# Worked Mutations at the SarZ Surface

## The target and its site

The target is SarZ, an HTH-type transcriptional regulator from Halobacteriovoraceae bacterium; the chain shown may be one domain of it. Regulators of this type use a helix-turn-helix motif to bind DNA.

Target sequence: MNIEQLKLDNQICHRLYIASNGITRLYRPMLEKLDLTYPQYIVMMGLWEKKEATVQQIHNCTKIDGGSLTQILKKLSTKGYITLTPTKEDKRVKVVSLSPEGEKLQTVAASVPEQMVCKFKGLDPQDFEDLKKILDKINAELE

The site combines helical residues Pro113, Glu114, Val117, Cys118, Pro125, Gln126, Phe128 and Glu129 with loop residues Phe120, Lys121, Leu123 and Asp124. It is a greasy surface with acidic residues around it and one lysine, Lys121, in the loop. The binder is a 64-residue minibinder that meets this site mostly through its first helix, with help from the loop before it and from helix 3.

Starting binder sequence: SPSPYAYYLFIVRNSKDGNVEAMKELLDKMEEALKEQGGVSEAEQKMFDKAQKLYDEAVAKANQ

Predicted complex (target, then binder):
Amino acid sequence: MNIEQLKLDNQICHRLYIASNGITRLYRPMLEKLDLTYPQYIVMMGLWEKKEATVQQIHNCTKIDGGSLTQILKKLSTKGYITLTPTKEDKRVKVVSLSPEGEKLQTVAASVPEQMVCKFKGLDPQDFEDLKKILDKINAELE
Amino acid sequence: SPSPYAYYLFIVRNSKDGNVEAMKELLDKMEEALKEQGGVSEAEQKMFDKAQKLYDEAVAKANQ
């Protein structure tokens, strides 16, 4: 006897798990060309929009925990994409700024979302927008 | 209704397939969406210009 509530084919959460893992795997070869991991790419997207931000501001927009974020920022700095500078007011507060190399990378990275949409031949613009709205609702409740 | 950005991405996808008719339909919808939002940023204008260029190139290629 099978329990309908426990069938995988009935699960939304399982679908999200599989989609998240599969999408991350699709990113990997594209991001390797940029010398970025996926979390590093998320941080760079925040910085390309803001140009510079405190570490706290990057934490707030990316939702990456402080310990992981510190390591990501060190690696991005070592790669020459960002600089970390203490503020004059409080040396414990670090400001993250794009280097010239990090700014130039934005133009190349713009093709990544364009490549991703090409992987999903069964979607249309309405599906894209509906999925975004549903995920926004879910994530708002998980805060 | 889809955002101008969503239309842009799908114009790019259809350009890879050479689907000129689908690109035109999406481009018209993208332009309409931009008009309805009551203002177009410089970044959005550049995005639209790129979409228009992709369409023009696809039309030119189809006529060869």

Nothing here was measured in a laboratory: the structures and the binding outcomes are all computed. Each mutant below is built on the running best, the strongest design so far by prediction, and its mutations are kept only if it replaces that design.

## 1. Mutant Y8T + V12K

Positions 8 and 12 both lie on helix 1. What happens when Tyr8 becomes threonine and Val12 becomes lysine?

Prediction: The mutant is predicted to bind far worse, so the running best stays. In that design, the binder's Tyr8 hydrogen-bonds to the target's Glu114 and lies against it, and Val12 touches the same residue. The mutant has no reliable modelled placement, so its new contacts cannot be read. A lysine near an acidic residue might look favorable, but the pair does not pay off, and the two mutations cannot be separated.

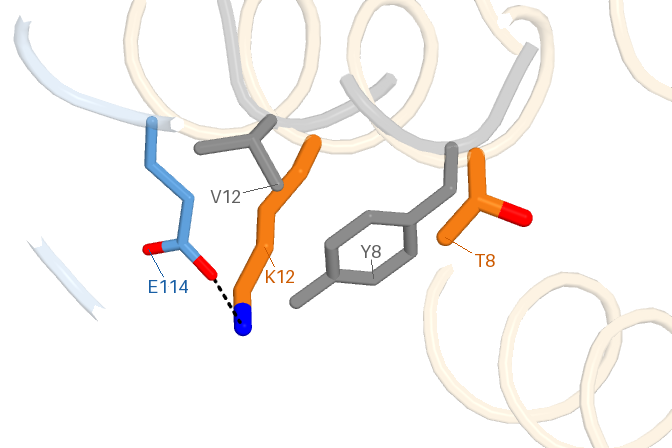
Y8T + V12K near the target's Glu114, with the old side chains in gray, the new ones in orange and the target in blue. Only one of the repeated predictions is pictured each time, with dashes for its possible hydrogen bonds; a bond that most other predictions lack is treated as absent in the text.

## 2. Mutant S1R + R13H

Ser1 starts the N-terminal loop, and Arg13 sits further along helix 1. How does the design respond to arginine at 1 and histidine at 13?

Prediction: Predicted binding is weaker, and the running best is unchanged. Residue 1 makes only slight contact with the target's Gln126 and Glu129, before and after. Arg13 does much more: it lies against Val117, Cys118 and Lys121, and its side chain hydrogen-bonds to the backbone of Phe120 and Leu123. His13 keeps only Cys118, which the binder's Lys16 now touches too. The shorter histidine probably cannot replace those bonds, though S1R is not ruled out as a contributor.

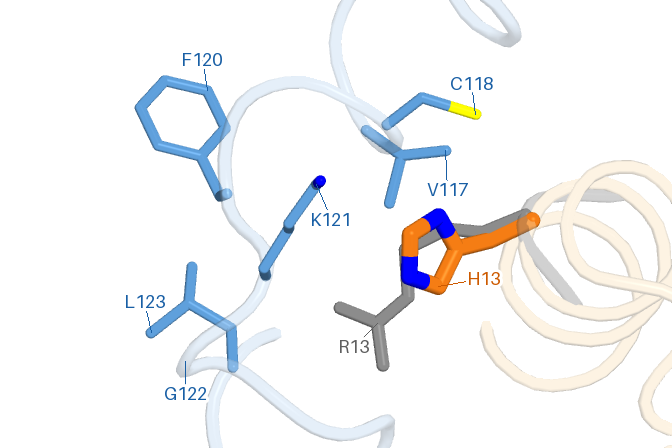
R13H with the target's Val117, Cys118, Phe120, Lys121, Gly122 and Leu123.

## 3. Mutant P2R

Pro2 is in the N-terminal loop. Can a long, charged arginine take its place?

Prediction: The mutant is predicted to bind worse and is set aside. Pro2 rests against the target's Pro125 and Gln126, whereas Arg2 holds no lasting contact with the target. The neighboring Ser3 gains some contact with Glu129, but this does not make up the difference. The likely cost is the lost contact of a compact, nonpolar side chain with Pro125.

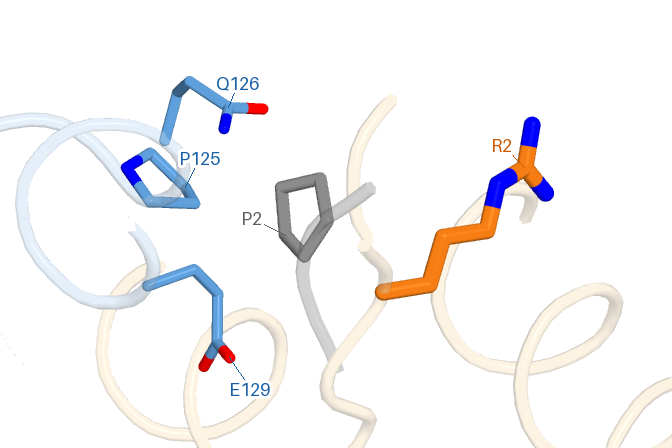
P2R with the target's Pro125, Gln126 and Glu129.

## 4. Mutant A6R + L9F

Both residues are on helix 1. What if Ala6 becomes arginine while Leu9 becomes phenylalanine?

Prediction: Predicted binding is far weaker, and neither mutation is kept. In the running best, Ala6 touches the target's Pro125 and Phe128, while Leu9 fits among Pro113, Val117 and Phe128. The mutant's placement is too uncertain to show what replaces these contacts. Both new side chains are larger than the old ones, so crowding is a reasonable inference, but the result belongs to the pair.

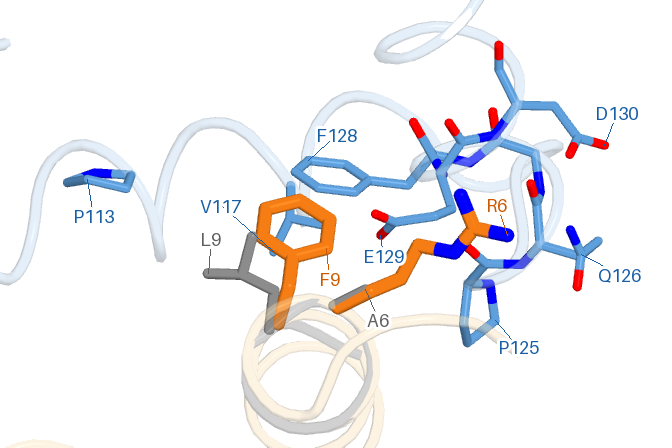
L9F + A6R laid onto the earlier design's pose, with target residues including Pro113, Val117, Pro125 and Phe128.

## 5. Mutant Y8F

Phenylalanine is tyrosine without its hydroxyl group. Does Tyr8 need that group?

Prediction: Predicted binding is essentially unchanged, so the running best keeps its tyrosine. Tyr8 both hydrogen-bonds to the target's Glu114 and lies against it; Phe8 loses the bond but keeps the contact. The aromatic ring seems to matter more here than the hydroxyl.

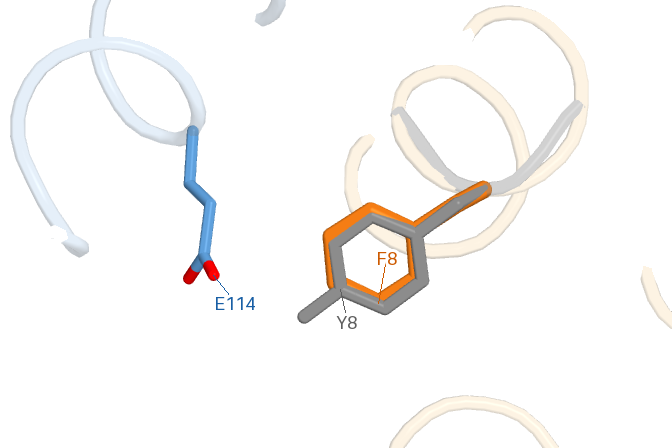
Y8F beside the target's Glu114.

## 6. Mutant K53E

Lys53 is on helix 3. What follows from reversing its charge to glutamate?

Prediction: The mutant is predicted to bind about as well as the running best, which stays in place. Neither Lys53 nor Glu53 has a lasting contact with the target. The change is felt nearby, where the binder's Lys50 loses its salt bridge with the target's Glu114. That this loss costs so little suggests the salt bridge is not essential.

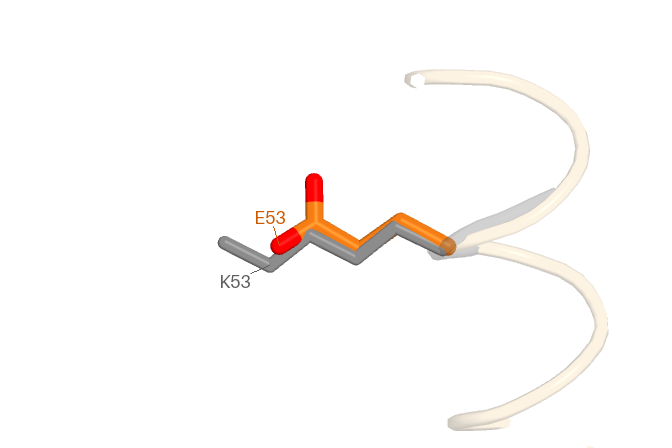
K53E, with no target residue close enough to be drawn.

## 7. Mutant P2A + K50N

This mutant pairs the loop with helix 3: Pro2 becomes alanine and Lys50 becomes asparagine. Is either original residue indispensable?

Prediction: Predicted binding barely moves, and the running best is retained. Ala2 still touches the target's Pro125 but exchanges Gln126 for Glu129, while the backbone of the binder's Ser1 gains a hydrogen bond to Gln126. Asn50, lacking lysine's charge, gives up the salt bridge with Glu114 and finds no lasting contact. The design appears to tolerate both changes together, although opposing effects could be canceling out.

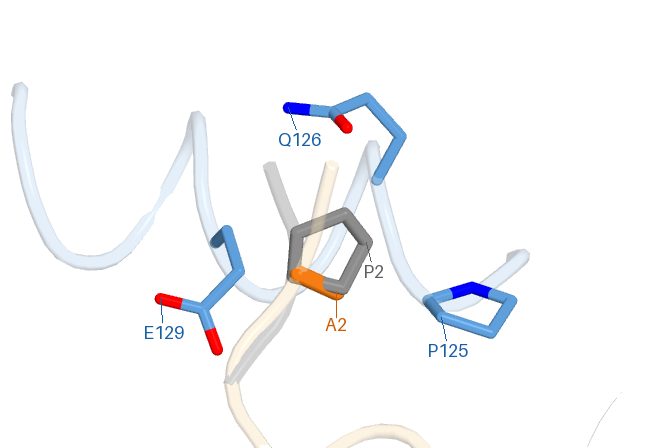
P2A with the target's Pro125, Gln126 and Glu129.

## 8. Mutant P2D + S3H

Here two adjacent loop residues change, Pro2 to aspartate and Ser3 to histidine. Does the N-terminal end still hold?

Prediction: The mutant is predicted to bind far worse and is not carried forward. Pro2 normally touches the target's Pro125 and Gln126, and Ser3 hydrogen-bonds to Glu129 through both its backbone and its side chain. No trustworthy placement is available for the mutant. Bringing a negative aspartate near Glu129 may be unfavorable, but the share due to each mutation is unknown.

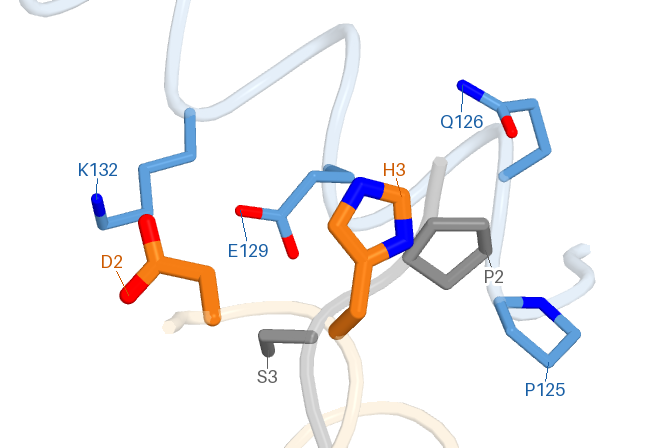
P2D + S3H laid onto the earlier design's pose, with the target's Pro125, Gln126, Glu129 and Lys132.

## 9. Mutant S3R + R13Q

Arginine arrives at loop position 3 as it leaves helix position 13, where glutamine replaces it. What is the net effect?

Prediction: Predicted binding is far weaker, and the running best keeps Ser3 and Arg13. Arg3 still touches the target's Glu129, but both hydrogen bonds made by Ser3 are gone. Gln13 stays against Cys118 and Lys121, and its side chain hydrogen-bonds to the backbone of Val117 and Phe120 instead of Phe120 and Leu123. Since position 13 keeps much of its role, the loss at position 3 is the more visible suspect, but this mutant alone cannot settle it.

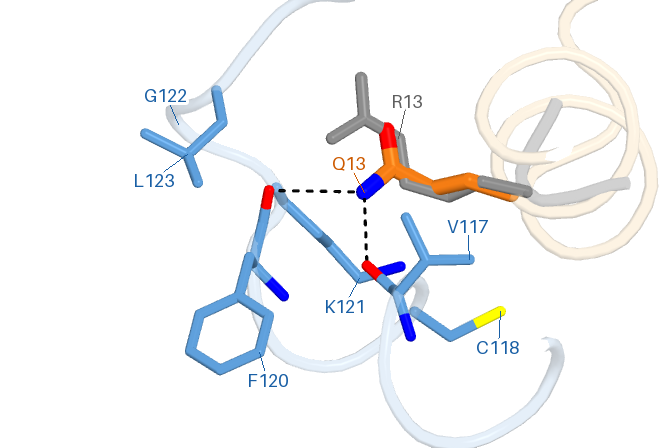
R13Q with the target's Val117, Cys118, Phe120, Lys121, Gly122 and Leu123.

## 10. Mutant S3T

Threonine keeps serine's hydroxyl and adds a methyl group. Is that a safe exchange at loop position 3?

Prediction: Predicted binding is about the same, so Ser3 remains in the running best. Serine makes a backbone and a side-chain hydrogen bond to the target's Glu129. Threonine keeps a hydrogen bond to Glu129, loses the backbone one and lies against the same residue. A small hydroxyl side chain seems to suit this spot.

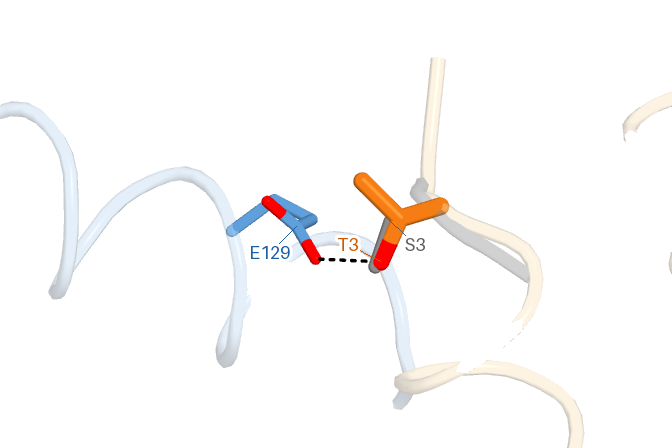
S3T beside the target's Glu129.

## 11. Mutant R13Q + M23A

Glutamine replaces Arg13 on helix 1, and alanine replaces Met23 on helix 2. How does this combination compare?

Prediction: The mutant is predicted to bind better and becomes the running best, so both mutations carry forward. Gln13 remains against the target's Cys118 and Lys121 and hydrogen-bonds through its side chain to the backbone of Val117 and Phe120. Residue 23 has no lasting target contact in either form, but the binder's Leu26, also on helix 2, now touches Pro125. Removing a positive charge beside Lys121 may help; even so, the gain belongs to the pair.

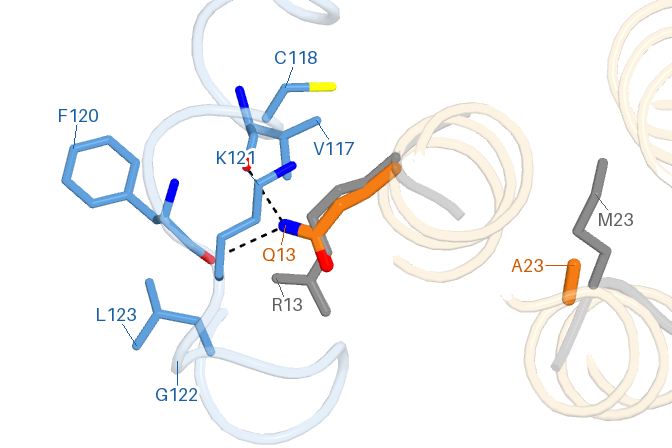
R13Q + M23A, with the target's Val117, Cys118, Phe120, Lys121, Gly122 and Leu123.

## 12. Mutant P2Y + D17K

On the new running best, Pro2 becomes tyrosine and Asp17, near the end of helix 1, becomes lysine. Do a larger ring and a reversed charge fit?

Prediction: The mutant is predicted to bind far worse, and the running best holds. Tyr2 touches the target's Pro125, Gln126 and also Glu129, yet the binder's Ala6 and Tyr7 lose Pro125. Asp17 forms a salt bridge with Lys121, while Lys17 is left with only slight contact, as expected for two positive charges. Meanwhile Cys118 loses Gln13 and gains the binder's Lys16. The two mutations' shares remain unresolved here.

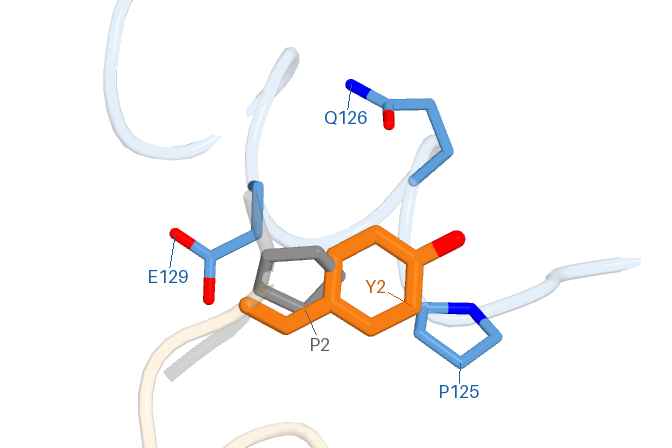
P2Y with the target's Pro125, Gln126 and Glu129.

## 13. Mutant P2L + V12N

Leucine at loop position 2 is greasy, while asparagine at helix position 12 is polar. Can the interface absorb both?

Prediction: Predicted binding is far weaker, and neither mutation is kept. Before the change, Pro2 lies against the target's Pro125 and Gln126, and Val12 against Glu114. The mutant's modelled position is not dependable, so the contacts do not explain the loss or divide it between the two.

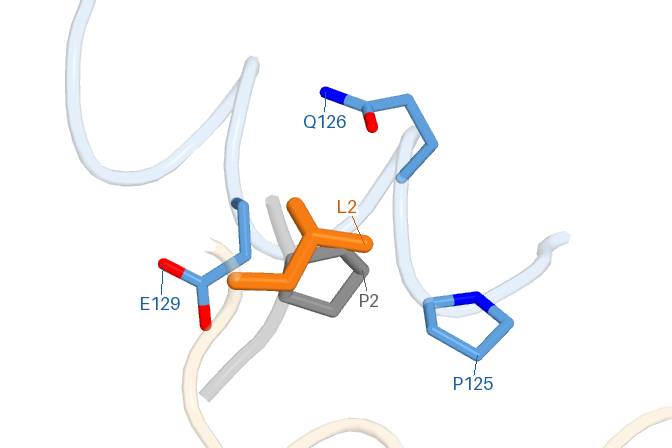
P2L with the target's Pro125, Gln126 and Glu129.

## 14. Mutant P2Y

Now tyrosine replaces Pro2 without any companion. What does it do by itself?

Prediction: The mutant is predicted to bind far worse, so Pro2 stays. Tyr2 keeps the target's Pro125 and Gln126 and adds Glu129, but again Ala6 and Tyr7 lose Pro125, and Gln13 gives way to Lys16 at Cys118. A bulkier side chain probably disturbs its neighbors more than its own added contact is worth. P2Y is therefore enough for a large predicted loss without D17K.

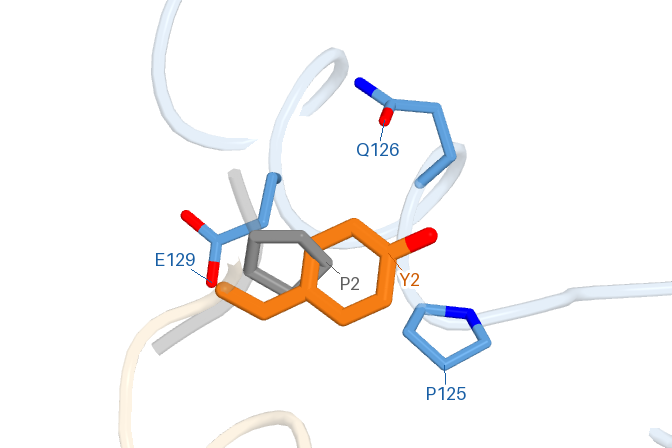
P2Y alone, with the target's Pro125, Gln126 and Glu129.

## 15. Mutant L9Q

Leu9 sits on helix 1 facing greasy target residues. Will glutamine, similar in length but polar, do the same job?

Prediction: Predicted binding is far weaker, and the running best keeps leucine. Gln9 still touches the target's Val117 and Phe128, as Leu9 does. Around it, though, Ala6 loses Glu129, Tyr8 loses its contact against Glu114 and Gln13 loses Cys118, while Val12 gains Val117. A polar side chain is likely a poor partner for a nonpolar surface, even where contact persists.

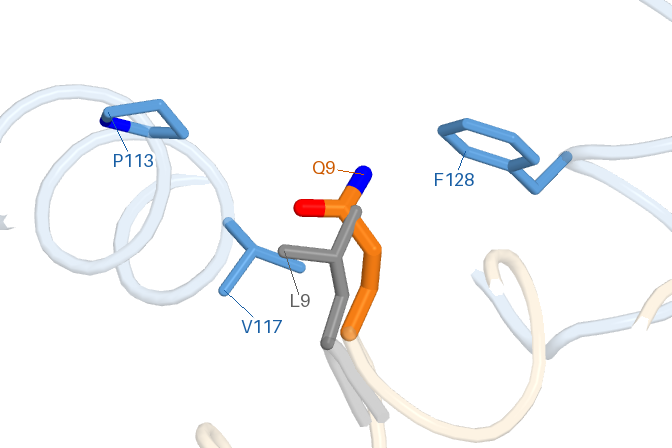
L9Q with the target's Pro113, Val117 and Phe128.

## 16. Mutant Y8R + Q13K

Two helix 1 positions receive positive charges: Tyr8 becomes arginine and Gln13 becomes lysine. Does the acidic Glu114 reward this?

Prediction: The mutant is predicted to bind far worse and is dropped. Arg8 makes only slight contact with the target's Glu114, where Tyr8 has a hydrogen bond and a close fit. Lys13 touches Val117 and Cys118 but loses the side-chain hydrogen bonds to the backbone of Val117 and Phe120. The salt bridge to Glu114 passes from the binder's Lys50 to its Lys16. Added charge apparently does not replace the lost contacts, but neither mutation can be blamed alone.

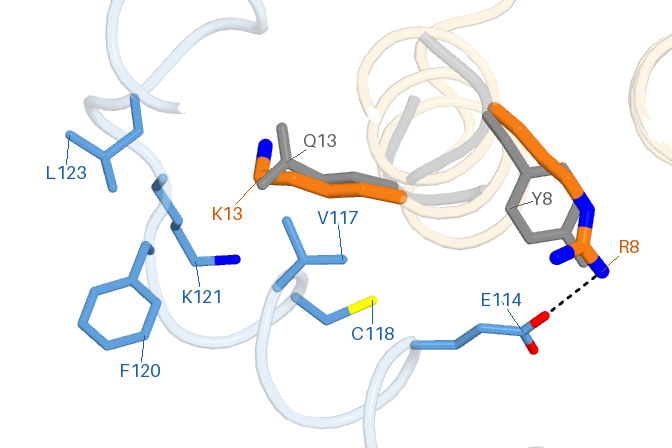
Q13K + Y8R, with target residues including Glu114, Val117, Cys118, Phe120 and Lys121.

## 17. Mutant K50R

Arginine and lysine are both long and positive. Does the choice matter at position 50 on helix 3?

Prediction: The mutant is predicted to bind better and becomes the running best, so K50R joins R13Q and M23A. Both Lys50 and Arg50 form a salt bridge with the target's Glu114. Elsewhere, Lys16 takes over from Gln13 against Cys118. Arginine's larger charged group may suit Glu114 better, but the contacts listed do not fully account for the gain.

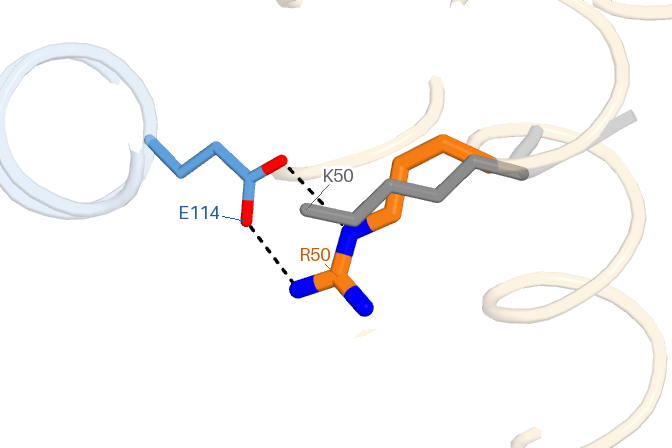
K50R beside the target's Glu114.

## 18. Mutant Y5R + A23M

Tyr5, at the start of helix 1, becomes arginine, while position 23 returns to methionine. What does the running best lose or gain?

Prediction: Predicted binding is far weaker, and the running best stands. Tyr5 lies against the target's Phe128, but Arg5 finds no lasting contact. Ser3 also loses both hydrogen bonds to Glu129, and Ala6 loses Pro125, while Leu9 gains Glu114. Residue 23 touches nothing on the target in either form. Losing an aromatic partner for Phe128 is a plausible cause, though A23M cannot be excluded.

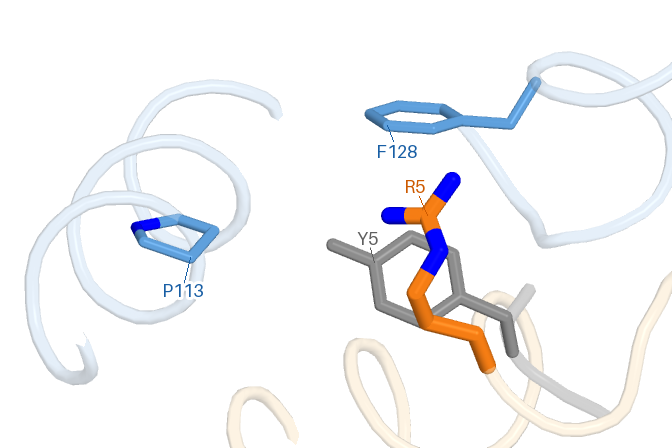
Y5R with the target's Pro113 and Phe128.

## The overall best

The best design carries R13Q + M23A + K50R and is predicted to bind far better than the starting binder.

Final binder sequence: SPSPYAYYLFIVQNSKDGNVEAAKELLDKMEEALKEQGGVSEAEQKMFDRAQKLYDEAVAKANQ

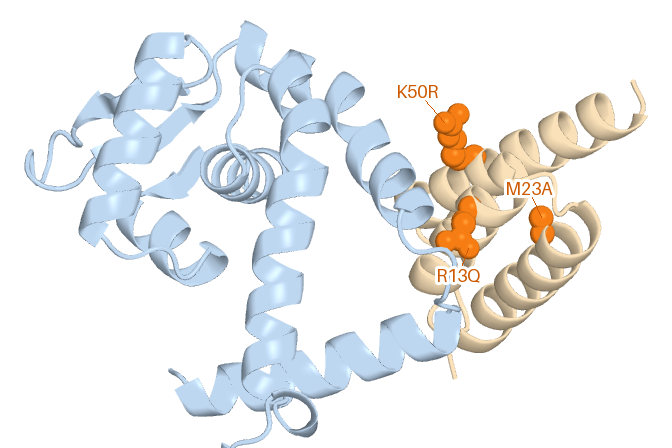
The whole final complex, with the target in pale blue, the binder in pale orange and the side chains that differ from the start as orange spheres.

## What this target wants from a binder

The predictions favor a first helix that presents a nonpolar, partly aromatic face to the target's Val117, Pro125 and Phe128. Leu9 is the clearest case, since glutamine alone costs a great deal. Position 8 favors an aromatic ring against Glu114, with or without the hydroxyl. Tyr5 and Ala6 also appear well suited, though their replacements were tried only in pairs. Phe10 touches more target residues than any other side chain in the final model, but it was never varied.

In the loop, position 2 favors something compact: proline is best supported, alanine is tolerated alongside K50N, and arginine or tyrosine alone is harmful. Position 3 favors a small hydroxyl side chain near Glu129.

At position 13, a neutral glutamine that reaches the backbone of Val117 and Phe120 looks favorable, although its gain came together with M23A. At position 50, arginine is preferred for Glu114, but losing the salt bridge there is tolerated in the earlier design. Asp17 is a sensible match for Lys121, with its reversal tested only beside P2Y.

What to avoid, on these predictions, is bulk at position 2, polarity at position 9, and the assumption that positive charge near Glu114 can stand in for a well-fitted side chain.